Target, an MTH1187 family thiamine-binding protein from Nitrososphaerota: MITAEISLVHVGSRSGTSMSKEIAIAFDAISGIKDLRATLTPLGTQIQSNSMVDILNAINIAHEAVKSSGIKRIISIVHIDERLDKEQNLDQKVDSVINKLK

Starting nanobody, numbered sequentially along the chain: QVQLQESGGGLVQAGGSLRLSCAASGSISNVFMNGWYRQAPGKEREFVAGILRRGLLIYADSVKGRFTISRDNAKNTVYLQMNSLKPEDTAVYYCAVLAVRRLPGTRGLRVPITYWGQGTQVTVSS

Here is the predicted structure of the unmutated complex.
């Protein structure tokens, strides 16, 4: 299981300081991908898949979707966690910590 | 195979209104946005309006408050209502469908794809 987070930052021509429209565009595009789980968080979009190719596809699709809405420059930060010794999904990462706090 | 056909373009005086329609033949899976774009002579094609799969509406700043995008899923048709038209709105208007397509012969590789209509001319005279 590979887990990742993509945080979109753009330097664009759209007015205002809000990026919520661009984040919504990217999230909607990513969440339509079969066999990929996507979760919206305050700081970005978290994704998980059994395939590194699917993680990279999601990043590419996020950028292409945002560009299609008229944005001329995109900066993104991507964090990828590939754990080879154990299967672990996004929920289990949180549960592992919660269980230590008993 | 998907084909997109725009209609409703024409000549109109400034301050007037037009309604563009985009009818799709066939079905497209994994659509994330239906959009309208325009291209004026000597300029690059620019985004005008979009409607996301979940219904969020996006407008370019230059048309916000004047244009309204809508979708009739039963008719497989997307509309652009254009009010308070200005000479600078003169362009060829294209509808588009933005989707994610699985590439054949790959192990689940997916790419974005855009389907374009043929375009309809909108001319706004002063």

All structures and effects on binding described here were computed, and none was measured by experiment.

## Mutant 1: F32N+G108Y

The F32N+G108Y variant was predicted to bind far more weakly than its parent, the starting nanobody. Phe32 in CDR1 had packed against the target's Ala29 and Ala65, while Gly108 in CDR3 only grazed target Asp54 and Asn57. The mutant could not be placed reliably on the target. A polar amide may suit the alanine patch poorly, or tyrosine may have been too bulky.

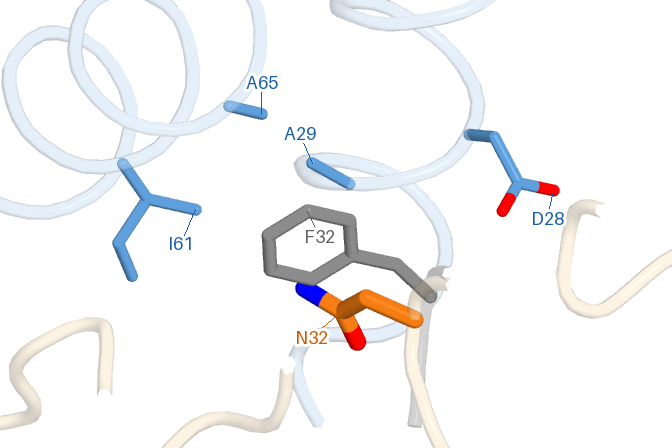
F32N beside target Ala29 and Ala65, with the old side chain gray, the new one orange and target residues blue. Only one of the repeated predictions is pictured each time, with dashes for its possible hydrogen bonds; the text follows the consensus of the predictions, so the two can differ.

## Mutant 2: F32K+R53V+L109I

F32K+R53V+L109I severely impaired predicted binding, and no dependable model of the complex emerged. Lysine put a charge where Phe32 had covered nonpolar surface. Valine could not replace CDR2 Arg53's salt bridge to target Asp28 or its side-chain hydrogen bonding near Ser31. Leu109 in CDR3 had only brushed the target, making it the least likely cause.

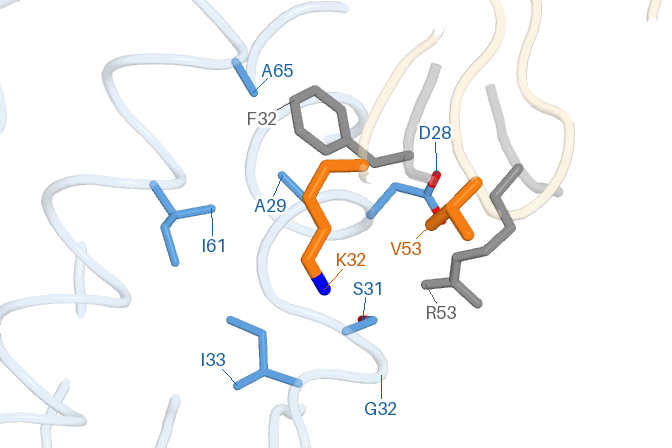
F32K and R53V near target Asp28, Ala29, Ser31 and Ala65.

## Mutant 3: R54L+P112A

The predicted effect of R54L+P112A on binding was neutral, and the parent was kept. In CDR2, Arg54's salt bridge to target Asp28 and hydrogen bond to Ser31 gave way to leucine packing on Phe27 and Asp28. In CDR3, alanine lay against target Glu64 as proline had. The new packing may have offset the lost polar contacts, which included framework Asp61's bonds to target Ser15.

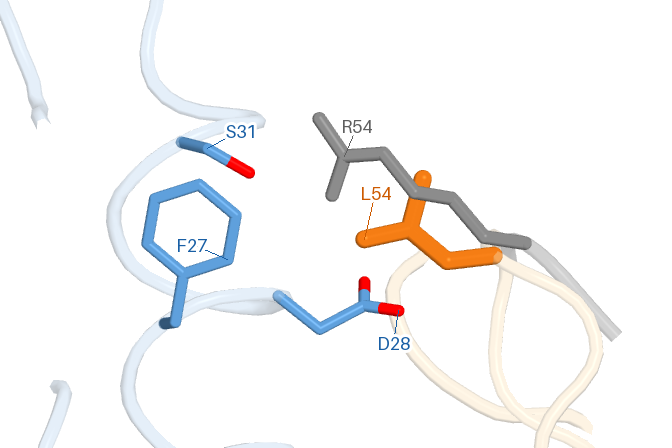
R54L beside target Phe27, Asp28 and Ser31.

## Mutant 4: R53P+R54F

In the modelled complex, R53P+R54F was a strongly affinity-reducing change, leaving no trustworthy binding arrangement. It removed both arginines that paired with target Asp28. Since Arg54 had just proved replaceable, suspicion fell on Pro53, which lacks both the charge and a backbone NH for hydrogen bonding, although the edits were not tested separately.

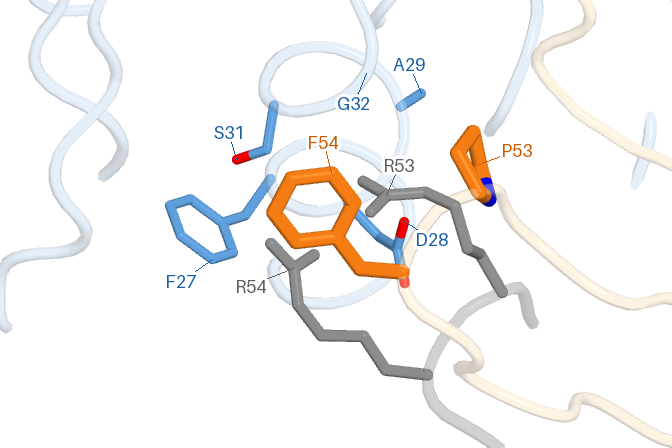
R53P and R54F near target Phe27, Asp28 and Ser31.

## Mutant 5: I58M+V100A

The I58M+V100A variant was expected to bind much more weakly than the parent. Ile58 in CDR2 had rested on target Lys21 and Ile25, and Val100 in CDR3 on target Ile61. Trading these branched side chains for a flexible one and a small one may have loosened two nonpolar contacts at once, but the mutant's position was too uncertain to tell.

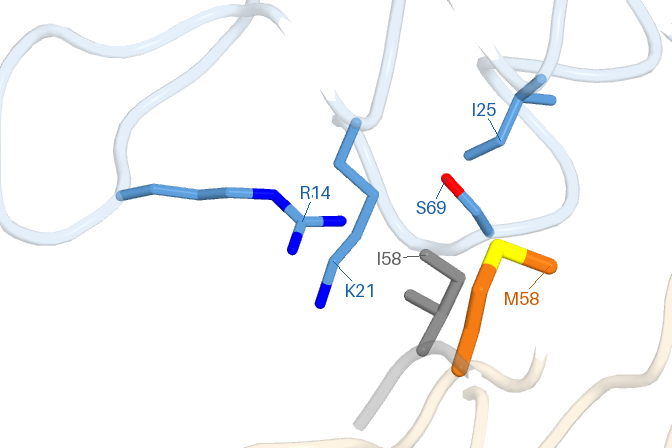
I58M near target Lys21 and Ile25.

## Mutant 6: R110K+P112L

R110K+P112L was predicted to improve binding, and the mutant became the parent. In CDR3, Arg110 had packed on target Ile33, whereas lysine lay against Asn57 and formed backbone hydrogen bonds with Asn57 and Asn60. Leu112 kept proline's contact with target Glu64. The loop may have seated better on this helix, outweighing the loss of Arg53's backbone bond to target Asp28 and of Leu98's packing on target Ser68.

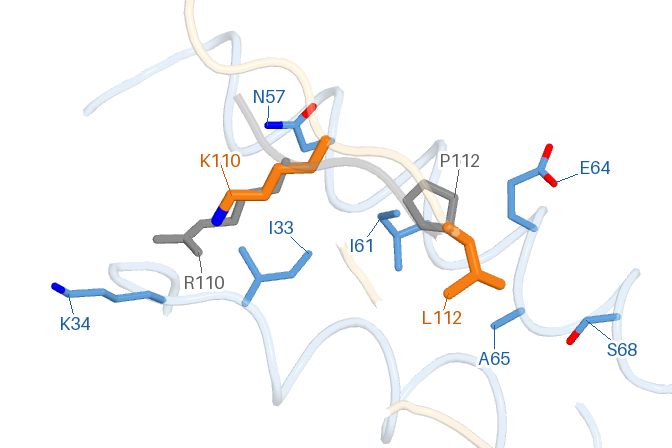
R110K and P112L among target Ile33, Asn57 and Glu64.

## Mutant 7: L56E+K110Y

The computed effect of L56E+K110Y on binding was favorable, and both edits were carried forward. Leu56 in CDR2 had hardly reached target Ala24, but glutamate formed a salt bridge with Lys21. Framework Lys64 also no longer sat close to that like charge. Tyr110 kept a backbone bond to target Asn57, packed on Ile33 and hydrogen-bonded to the backbone of Lys34. CDR1 drew closer too, with Asn30 meeting target Gly32. Charge pairing and ring packing could both have contributed.

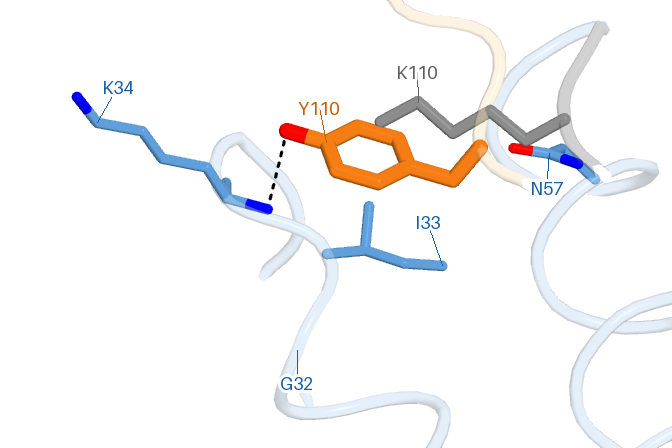
K110Y beside target Ile33, Lys34 and Asn57.

## Mutant 8: I58N+L98S+L109Y

I58N+L98S+L109Y was modelled as a sharply affinity-reducing change. Asn58 still touched target Lys21 but lost Ile25, and the nearby salt bridge from binder Glu56 disappeared. In CDR3, Ser98 gave up a marginal contact with target Ser68, while Tyr109 packed on Asn57 as leucine had. The clearest damage was thus around Lys21 and Ile25, where a polar amide may have been a poor substitute for isoleucine.

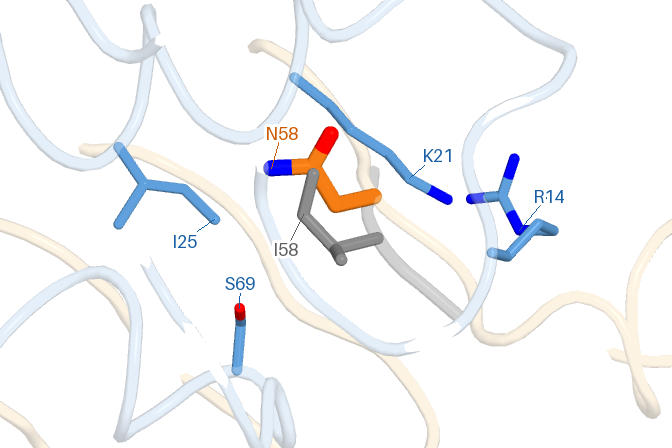
I58N beside target Lys21 and Ile25.

## Mutant 9: L52Y+L57E

The L52Y+L57E variant was predicted to show weaker binding than the parent. Both edits lay in CDR2. Leu52 had packed on target Ala24 and Ile25, but tyrosine reached only Ile25. Glu57 lost leucine's backbone hydrogen bond to target Lys21 and made no lasting contact, despite its complementary charge. Added packing elsewhere apparently did not compensate.

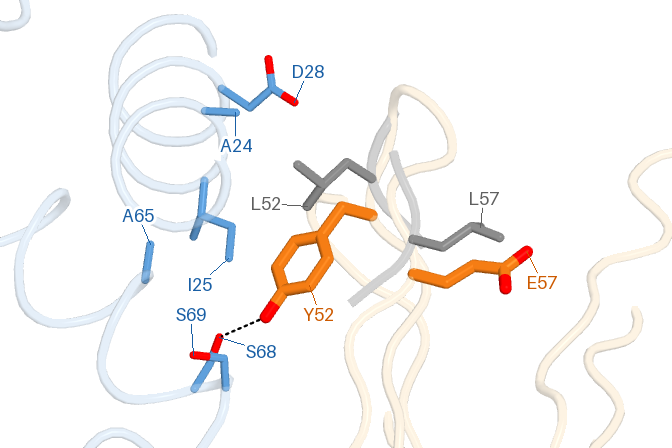
L52Y and L57E near target Ala24 and Ile25.

## Mutant 10: L57T+G108R+Y110H

L57T+G108R+Y110H was expected to strengthen binding, and all three edits passed into the new parent. Thr57 preserved the backbone bond to target Lys21. Where Gly108 had offered almost nothing, arginine packed on target Asp54 and formed a salt bridge with it. His110 retained tyrosine's contacts and added packing on target Lys34. Binder Phe32, Met33 and Val100 also gained packing, on target Ile25, Ser69 and Gly32 respectively. The new charge pair was a plausible contributor, though its share was not isolated.

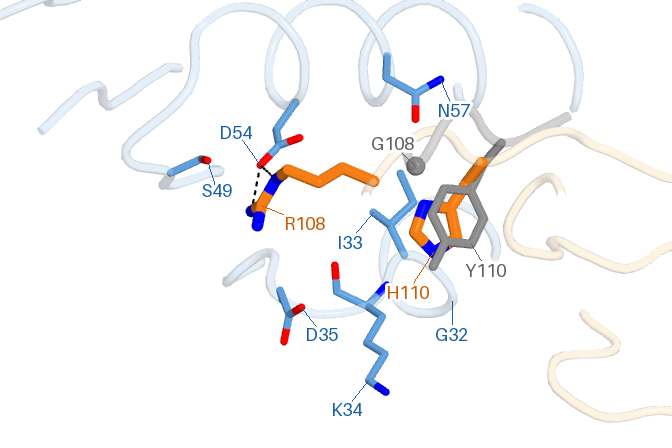
G108R and Y110H beside target Ile33, Lys34, Asp54 and Asn57.

## Mutant 11: I58A+L112K

The effect of I58A+L112K on binding was predicted to be neutral, so the parent stayed. Ala58 lost target Ile25 and scarcely reached Lys21. Lys112 kept target Glu64 and exchanged packing on Ala65 for a hydrogen bond to Ser68, which binder Met33 and Leu98 now also contacted. Gains around Ser68 may have balanced the loss, so Ile58 did not appear indispensable.

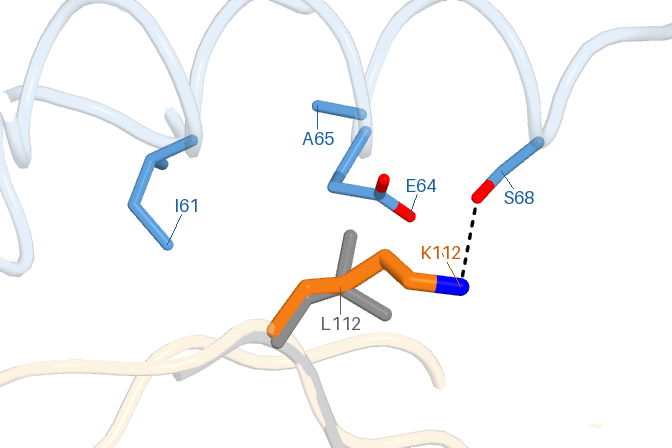
L112K beside target Glu64, Ala65 and Ser68.

## Mutant 12: L52Y+R108Q

For the predicted complex, L52Y+R108Q was a heavily affinity-reducing change. Tyr52 packed on target Ile25 as leucine had. Uncharged Gln108 still lay against target Asp54 but could not form the salt bridge, and binder Met33 lost target Ser69. The missing charge may have mattered, but tyrosine at 52 had now appeared in two unfavorable mutants and could share the blame.

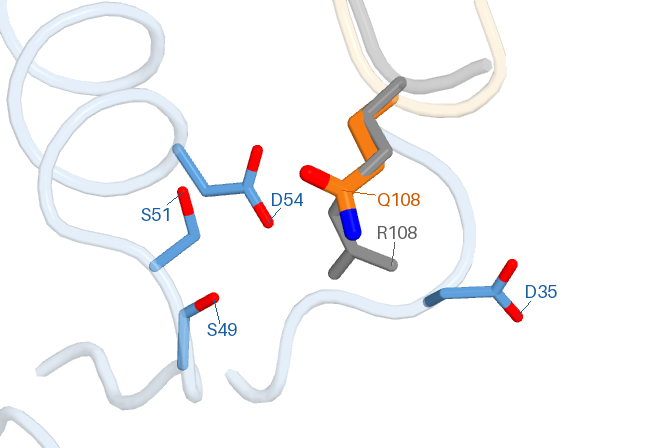
R108Q beside target Asp54, with Asp35 nearby.

## Mutant 13: F32I+R108K

The F32I+R108K variant was expected to bind on par with the parent, which was retained. Ile32 held target Asp28 and Ala29 but lost Ile25 and Ala65. Lys108 made no stable contact, although neighboring Leu109 gained packing on target Asn57. The contacts did not explain why these losses were tolerated. Lysine's positive charge may still have suited the acidic surroundings, but the salt bridge itself seemed dispensable.

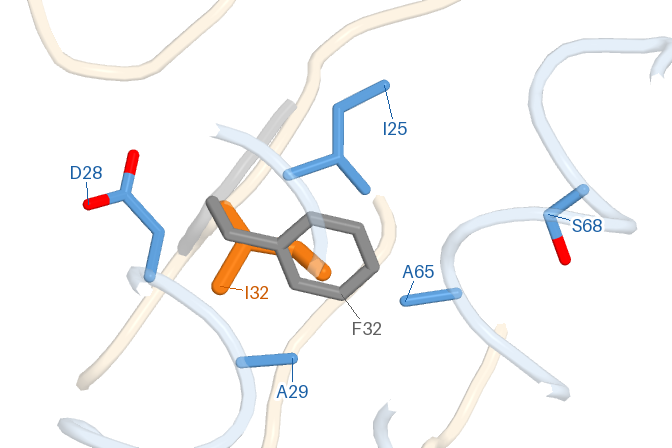
F32I among target Ile25, Asp28, Ala29 and Ala65.

## Mutant 14: F32L+L112V

F32L+L112V was computed to impair binding. Leu32 lost the ring's reach to target Ile25 and Ala65, while Val112 kept Glu64 and Ala65 and added Ile61. Binder Ile58 also slipped off target Ile25 and picked up Arg14. Because isoleucine at 32 had shed the same contacts without a net penalty, the further uncovering of Ile25 may have tipped the balance.

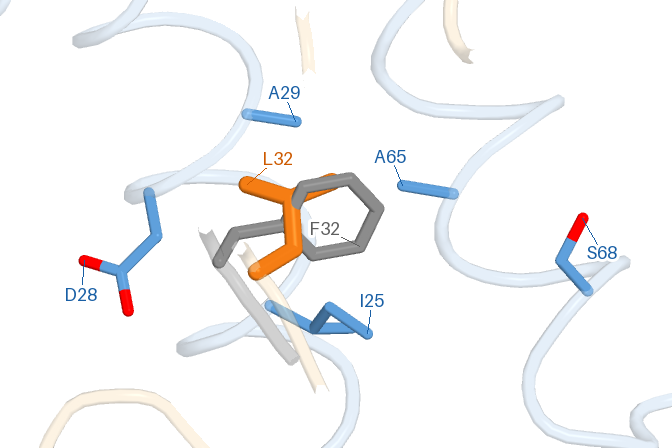
F32L among target Ile25, Asp28, Ala29 and Ala65.

## Mutant 15: F32W+T57F+I58R

The modelled effect of F32W+T57F+I58R on binding was detrimental. Trp32 kept all of phenylalanine's partners and added target Ser68. Phe57, however, lost the backbone bond to target Lys21. Arg58 left that lysine too, keeping Ile25 and hydrogen-bonding to the backbone of Ser69. With binder Glu56 also packing less on Lys21, CDR2's loosened hold there may have outweighed the larger ring's added contact.

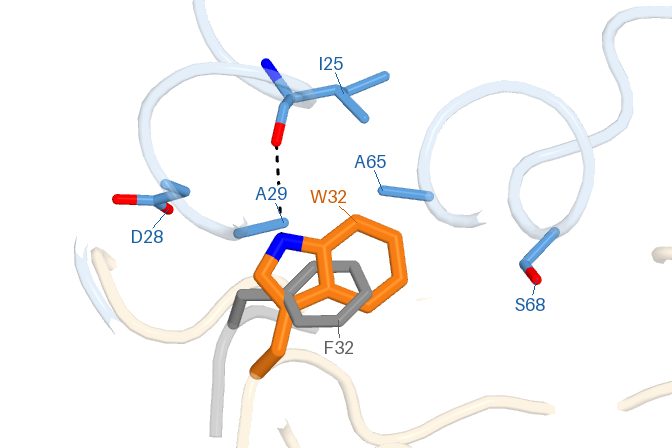
F32W beside target Ile25, Ala29, Ala65 and Ser68.

## Mutant 16: L52M+R54K

L52M+R54K was computed to be an affinity-neutral change and was not carried forward. Methionine extended position 52's packing from target Ile25 to Ala24 and Asp28, while Lys54 lost the salt bridge to Asp28 and found no steady partner. As in mutant 3, extra packing may have made up for the loss of Arg54.

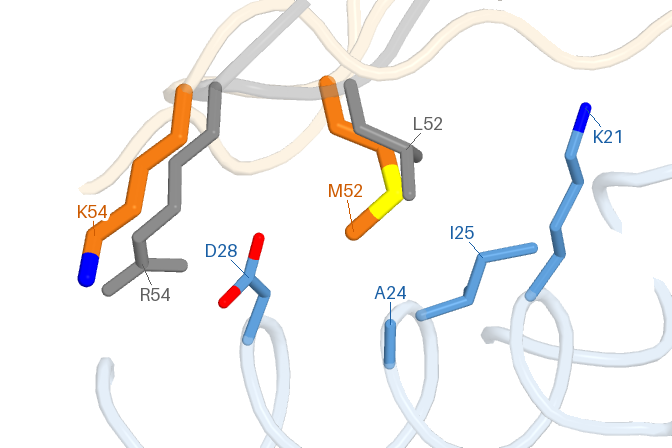
L52M and R54K near target Ala24, Ile25 and Asp28.

## Mutant 17: F32L+R54G+L112F

The F32L+R54G+L112F variant was predicted to bind more weakly than the parent. Leu32 again missed target Ile25 and Ala65, and Gly54 gave up the salt bridge to Asp28. Phe112 added target Ser68 to Glu64 and Ala65, but binder Arg108 lost its packing on target Asp54. Losses across all three loops presumably exceeded the gains.

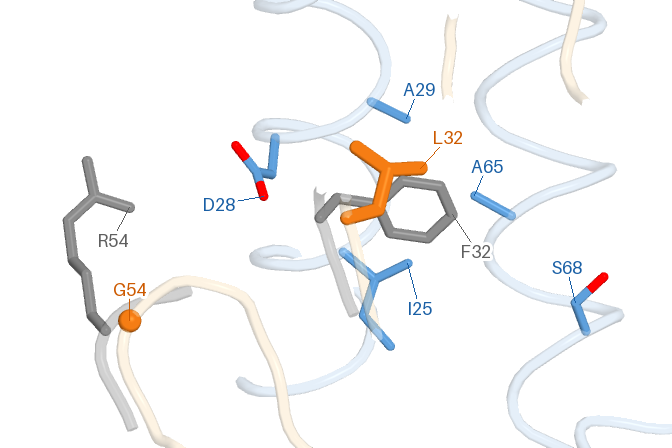
F32L and R54G near target Ile25, Asp28, Ala29 and Ala65.

## Mutant 18: L98W+V100I

L98W+V100I weakened predicted binding. Trp98 packed on target Ser68, which leucine had only skimmed, and Ile100 kept Ala29 and Ile61 but lost Gly32. Farther away, binder Arg53 lost its salt bridge to target Asp28, and Met33 and Phe47 lost target Ser69 and Gly70 respectively. The added bulk in CDR3 may have nudged the nanobody out of position.

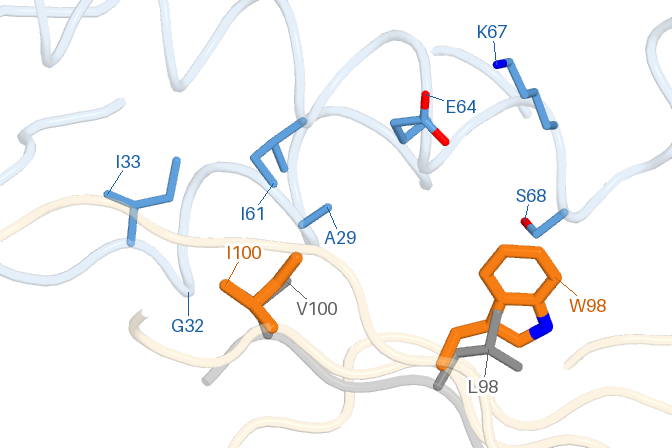
L98W and V100I near target Ala29, Gly32, Ile61 and Ser68.

## What the target wants from a binder

Mutant 10 was the best design overall, carrying L56E+L57T+G108R+R110H+P112L relative to the start. It was predicted to bind far better than the starting nanobody, with moderate confidence in the modelled interface.

Final sequence: QVQLQESGGGLVQAGGSLRLSCAASGSISNVFMNGWYRQAPGKEREFVAGILRRGETIYADSVKGRFTISRDNAKNTVYLQMNSLKPEDTAVYYCAVLAVRRLPGTRRLHVLITYWGQGTQVTVSS

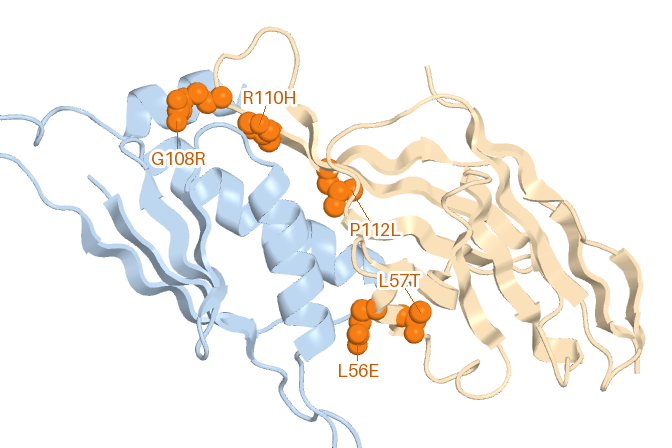
The final complex, with the target pale blue, the binder pale orange and the side chains that differ from the start as orange spheres.

The predictions favored nonpolar cover for the target's helical patch of Ile25, Ala29, Ile61 and Ala65, supplied by binder Phe32, Leu52, Ile58, Val100 and Leu112. Framework Tyr37 and Phe47 held the adjoining edge at target Ser68 to Gly70.

Around that patch, they favored complementary charges: binder Arg53 against target Asp28, Glu56 against Lys21, and a positive residue at 108 near Asp54. Binder Arg54 was more replaceable. Threonine or leucine at 57 preserved the backbone bond to target Lys21, and histidine or tyrosine at 110 linked target Ile33, Lys34 and Asn57.

The predictions argued against polar residues or leucine at binder position 32, tyrosine at 52, losing Arg53, loosening the hold on target Lys21, and enlarging 98 and 100 together. Every mutant combined edits, so these preferences remain inferences about individual positions.